Tuning a nanobody against a Methanobrevibacter DUF4325 protein

The target is a DUF4325 domain-containing protein from Methanobrevibacter: MKVKEIKIEKEIYKKLGMRESAESFFKNLDNDVPTIIIDFDNVEFMSRSFAQEYIYQKTQRKNKIEETNMSKFVKSMYDVVCNDYKKHLTNL

The starting nanobody, numbered sequentially along the chain: QVQLVESGGGSVQAGGSLRLSCAASGSIYIFNNMAWFRQAPGKGREGVAVIGDSTKYADAVKGRFTISQDNAKNTLYLQMNSLKPEDTAMYYCAATPPNLPVPVNFNPGDYAYWGQGTQVTVSS

This is the structural model for those sequences.
Amino acid sequence: MKVKEIKIEKEIYKKLGMRESAESFFKNLDNDVPTIIIDFDNVEFMSRSFAQEYIYQKTQRKNKIEETNMSKFVKSMYDVVCNDYKKHLTNL
Amino acid sequence: QVQLVESGGGSVQAGGSLRLSCAASGSIYIFNNMAWFRQAPGKGREGVAVIGDSTKYADAVKGRFTISQDNAKNTLYLQMNSLKPEDTAMYYCAATPPNLPVPVNFNPGDYAYWGQGTQVTVSS
């Protein structure tokens, strides 16, 4: 089973602030591998709007997306947005 | 996009067994949770079994039903043993959105994809 690892800091920046950057990142992401590991090493910050688009894009994929090396600060924002997404899913 | 199709339903006498299958049109390993729900005539839809990071069963089926999946065949299963008349219902296969890290649960609103259902009838 093929696994591809991508350092998101190298693809975007150490501060993940823009919704459009998340959208762009996923547009360039490989569709032909079963699993992509997105490595958050050296990422210092993730805004709510970036996280919202990131989570949305993950749910649209046909391949498995896994994250590694999120800092405590970045993980905290990621978790908040995942919870918010679940609440809005139930109200769709 | 993802299609789920149930099969294996039918009529059986109490004490019998059935195995339900849910074939997916794509890879099922991308879903954090897959589940079986059921709806009896005149009643609401209820969760039966869910498989994700752990496995959960409704109290009414615990010890009699077993949920499992085969990632190579993109198929979810429900083995139903010691069937009772109260198990009579339309059984539905469901999946949460891909890559959404949610705990196992029986909230129908968390499930984005649903099959058409397969009827199970258990006679006395």

Every structure and binding call here comes from a computed prediction, and nothing is measured.

The first candidate carries Y29W, P98R and G109I. In the binder's CDR1, Tyr29 lies against target Pro34 and Lys64 and hydrogen-bonds to both. In CDR3, Pro98 rests on target Thr59, while Gly109 grazes target Leu89 and Thr90. The set is predicted to weaken binding sharply. No reliable complex emerges, and since all three side chains grow, crowding is possible but can't be pinned on any one.

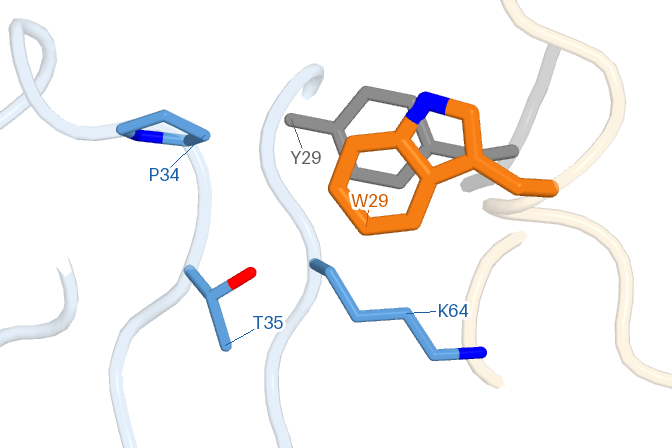
Y29W beside target Pro34, Thr35 and Lys64, with the old side chain gray, the new one orange and target residues blue. These views use one predicted model apiece and draw its polar contacts as dashes; the text counts only contacts that most of the models share.

Next come Y29V and L100R, replacing that same tyrosine and a CDR3 leucine that sits against target Thr59 and Tyr85. The computed call is much weakened relative to the running best, which is still the start. The placement is uncertain. Valine gives up the hydroxyl, and arginine may put a charge where a greasy side chain fits better.

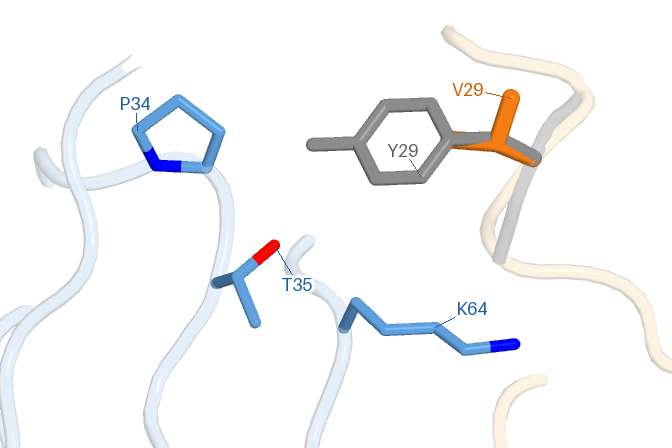
Y29V, overlaid on the earlier pose, near target Pro34, Thr35 and Lys64.

S27Y in CDR1 and N105S in CDR3 change two residues with no steady target contact. I'd call the pair a predicted winner, and it becomes the running best. Tyr27 just brushes target Lys62, and Ser105 stays out of contact. Binder Pro97 gains target Tyr85, while binder Leu100 trades target Thr59 for Cys82 and Lys86. A small reseating of CDR3 may be the benefit, though neither mutation is isolated.

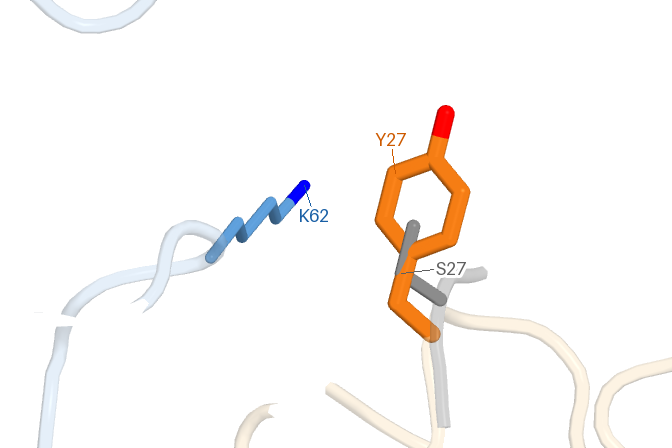
S27Y next to target Lys62.

On that background, the next candidate adds Y29Q, I30R and P108L. Binder Tyr29 touches target Pro34 and Lys64, Ile30 lies along the target's Lys62 to Lys64 loop, and Pro108 has no steady contact. These mutations are expected to lower affinity a lot. With no trustworthy pose, the cause could be lost CDR1 packing or a CDR3 reshaped by removing a proline.

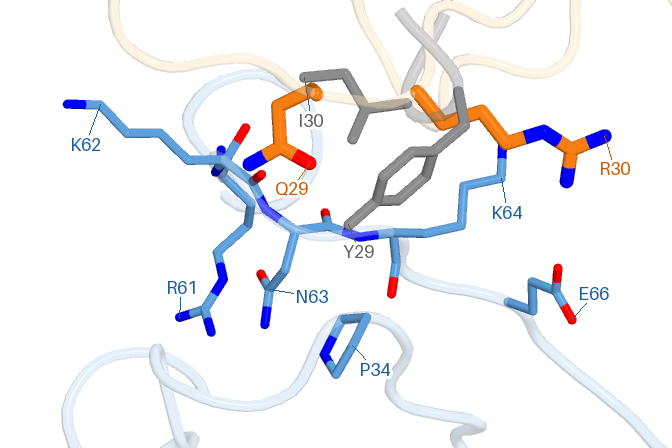
Y29Q and I30R, overlaid on the earlier pose, by target Pro34 and Arg61 through Lys64.

Then come I30L, P97I and N99D. Binder Ile30 lines that same loop, and Pro97 meets target Thr59, Tyr85 and Leu89. Asn99, in CDR3, hydrogen-bonds to the target backbone at Lys58, Asn63 and Ile65. Once these are in the sequence, predicted affinity is far lower, and the docking is unresolved. I suspect N99D, because aspartate lacks the amide that can donate hydrogen bonds to backbone carbonyls, but the other two could contribute.

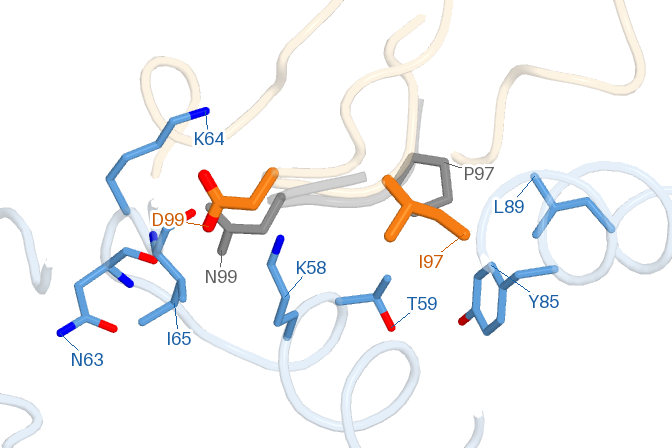
N99D and P97I, overlaid on the earlier pose, with target Lys58, Thr59, Asn63, Ile65, Tyr85 and Leu89.

P97W and P98N replace both CDR3 prolines that rest on target Thr59, the first also reaching Tyr85 and Leu89. The pair greatly weakens modelled binding and leaves no dependable pose. Proline restricts the backbone, so losing both may loosen the loop, and tryptophan may be too large here.

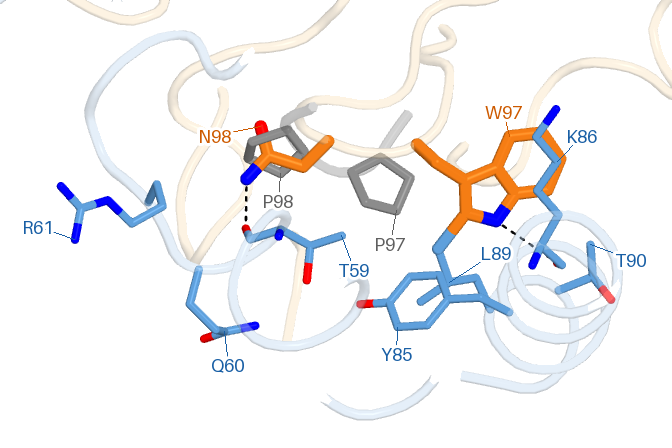
P97W and P98N near target Thr59, Tyr85 and Leu89.

Another candidate combines Y29K, L100F and D110Q. Binder Tyr29 contacts target Pro34 and Lys64, Leu100 contacts target Cys82, Tyr85 and Lys86, and CDR3's Asp110 also meets that Lys86. The predicted call is far weaker than the running best, with no settled complex. Charge could matter, since the binder gains a lysine near one target lysine and loses an acid near another.

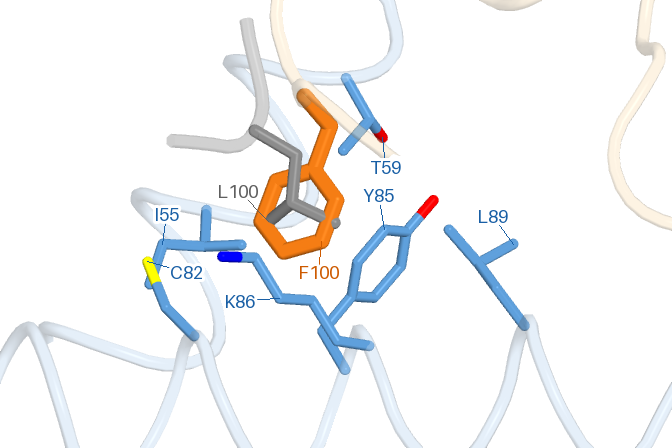
L100F among target Ile55, Thr59, Cys82, Tyr85, Lys86 and Leu89.

L100F, V102T and D110I alter three CDR3 residues that all touch target Lys86. I'd call this a heavy loser in the prediction. The binder can't be placed with confidence, so disturbed packing and lost charge around that lysine remain guesses.

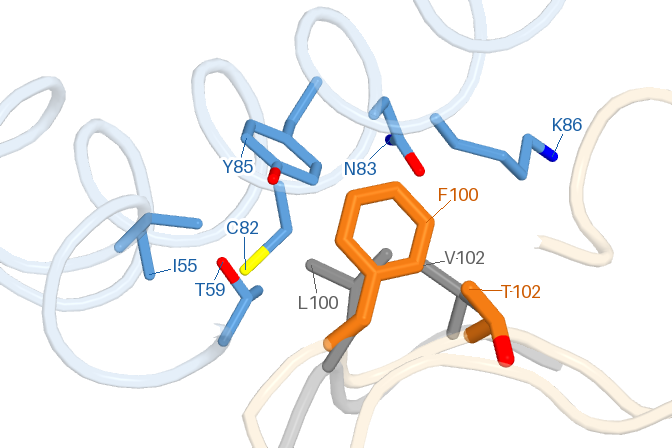
L100F and V102T, overlaid on the earlier pose, near target Cys82, Tyr85 and Lys86.

I30Q, N99W and D110Y change the binder's isoleucine on the Lys62 to Lys64 target loop, its backbone-bonding asparagine and its acid beside target Lys86. They are expected to cut affinity steeply. No convincing pose results, and tryptophan seems unlikely to reproduce the compact hydrogen bonding of Asn99.

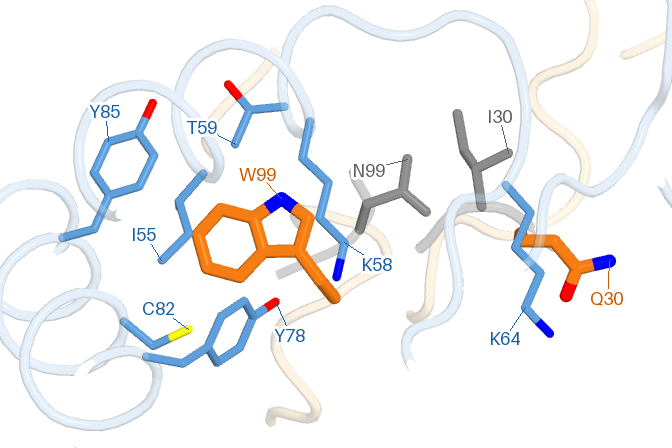
N99W and I30Q with target Lys58, Thr59, Lys64 and Tyr85.

P97L and P98L swap the two binder prolines over target Thr59 for leucines. With both in place, computed affinity is much lower and the pose is unreliable. As with P97W and P98N, the loop may have lost a shape it needs, and extra hydrophobic surface apparently doesn't compensate.

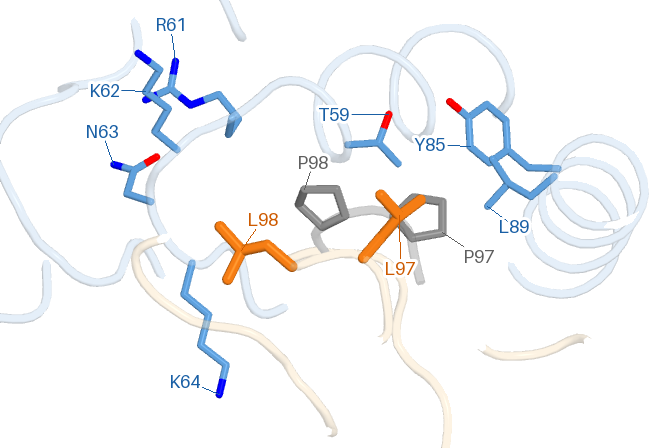
P97L and P98L near target Thr59, Tyr85 and Leu89.

Now Y29Q and I30R come with D53S. Binder Tyr29 and Ile30 cover target Pro34 and Lys62 to Lys64, while Asp53, in CDR2, makes no steady contact. The trio is predicted to strengthen binding and is carried forward as the running best.

Gln29 keeps target Lys64, and Arg30 hydrogen-bonds to the backbone of target Arg61 while lying against Lys62 and Asn63. Binder Tyr27 now reaches target Asp32 and Val33, with a hydrogen bond to the Asp32 backbone. Ser53 stays out of contact, and CDR3 sheds some contact with target Tyr78, Cys82 and Tyr85. Better CDR1 anchoring probably outweighs that loss. The same CDR1 pair fared badly alongside P108L, so either that mutation hurts, D53S helps, or both.

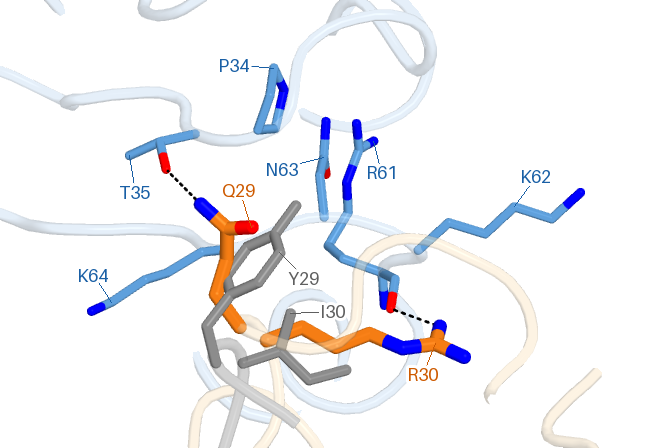
I30R and Y29Q by target Pro34 and Arg61 through Lys64.

P98F and G109Q replace the binder proline on target Thr59 and the glycine that skims target Thr90. The computed call is greatly weakened relative to the running best, with no credible docking. Proline and glycine both have unusual backbone preferences, so either swap might distort CDR3.

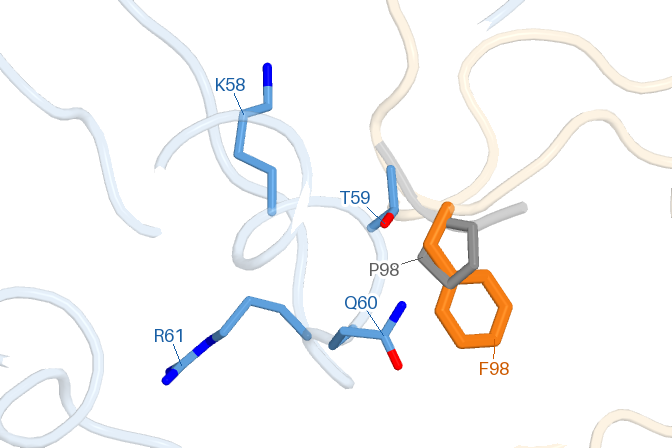
P98F beside target Lys58 through Arg61.

Next are Y27L, L100F and G109N. Binder Tyr27 spans target Asp32 to Pro34 and Asn63, with hydrogen bonds to the Asp32 and Lys62 backbones. Leu100 touches target Tyr85 and Lys86, and Gly109 grazes target Thr90. I'd call the set a predicted loser, though less drastic than the previous one.

Leu27 retains only target Pro34 and Asn63, and Asn109 brushes target Leu89. Phe100 spreads onto target Ile55, Thr59, Cys82, Leu89 and Leu92, so the ring can fit. Its broader contact may simply not repay the loss of the tyrosine's hydrogen bonds.

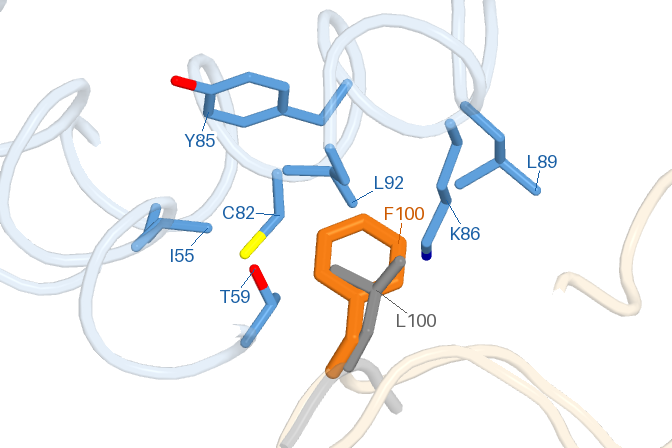
L100F among target Ile55, Thr59, Cys82, Tyr85, Lys86, Leu89 and Leu92.

T96P, P97V and D110E all fall in CDR3. Thr96 has no steady contact, Pro97 touches target Leu89, and Asp110 skims target Leu89 and Thr90. They are expected to raise affinity, and all three join the running best.

Val97 bridges target Thr59 and Leu89, and binder Leu100 regains Thr59, although binder Val102 leaves target Lys86. Pro96 makes no steady contact and Glu110 only grazes target Thr90. Valine may suit the space between the target's helical residues, with Pro96 supplying the stiffness Pro97 gave. Unlike the earlier candidates that changed position 97, this one keeps both Pro98 and Asn99.

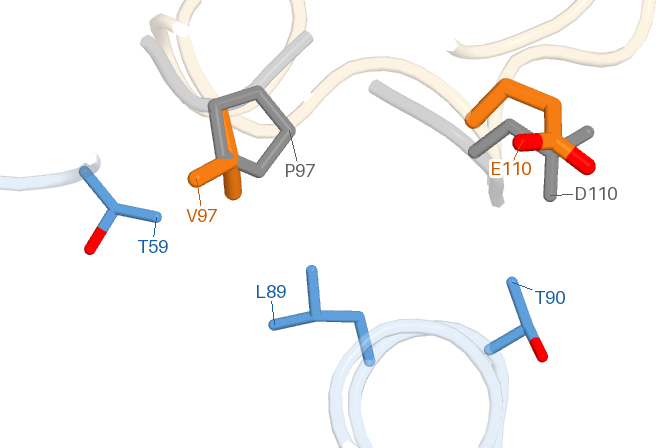
P97V and D110E near target Thr59, Leu89 and Thr90.

Y27H, P98M and N99H replace the binder's tyrosine on the Asp32 target loop, its proline on target Thr59 and its asparagine bonded to target Lys58, Asn63 and Ile65. Once they are in, predicted affinity is far lower and the pose is uncertain. Histidine can hydrogen-bond, but probably with the wrong reach at 27 or the wrong geometry at 99.

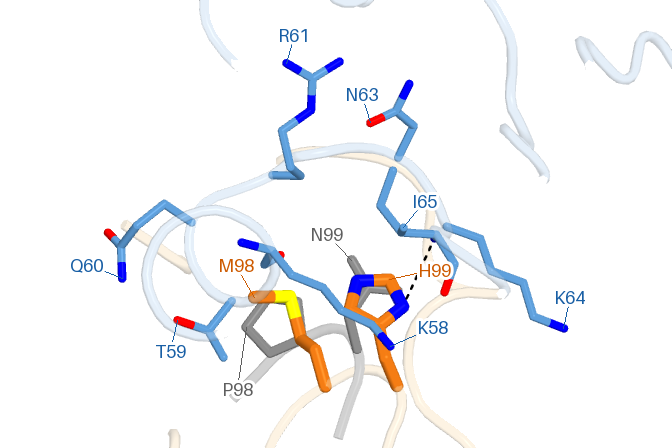
N99H and P98M near target Lys58, Thr59, Asn63 and Ile65.

N107D and G109S change two CDR3 residues with no steady target contact. The pair leaves predicted binding about unchanged and isn't kept. Neither new side chain engages the target, which likely explains the indifference.

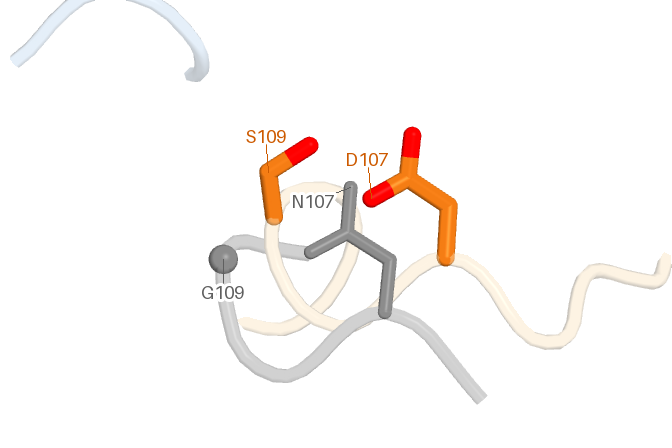
G109S and N107D, with no target residue close enough to draw.

The overall best carries S27Y, Y29Q, I30R, D53S, T96P, P97V, N105S and D110E, with a confidently modelled interface and far better predicted binding than the start: QVQLVESGGGSVQAGGSLRLSCAASGYIQRFNNMAWFRQAPGKGREGVAVIGSSTKYADAVKGRFTISQDNAKNTLYLQMNSLKPEDTAMYYCAAPVPNLPVPVSFNPGEYAYWGQGTQVTVSS

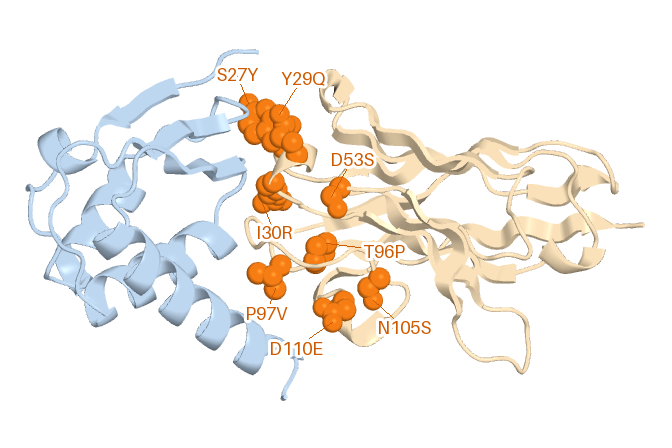
The whole final complex, with the target pale blue, the binder pale orange and side chains that differ from the start as orange spheres.

For this target, the predictions favor a CDR1 that hydrogen-bonds to loop backbone. That means tyrosine at 27 reaching target Asp32, arginine at 30 reaching target Arg61, and glutamine at 29 against target Lys64. In CDR3 they favor Asn99 bonded to the target backbone at Lys58, Asn63 and Ile65, flanked by modest hydrophobic side chains. Val97, Pro98 and Leu100 cover target Thr59, Tyr85 and Leu89, while Pro101's backbone bonds to target Lys86.

The predictions argue against replacing Pro98 or Asn99, shortening Tyr27, or putting arginine or phenylalanine at 100. Every mutation was tried in company, so those warnings are inferences from combinations.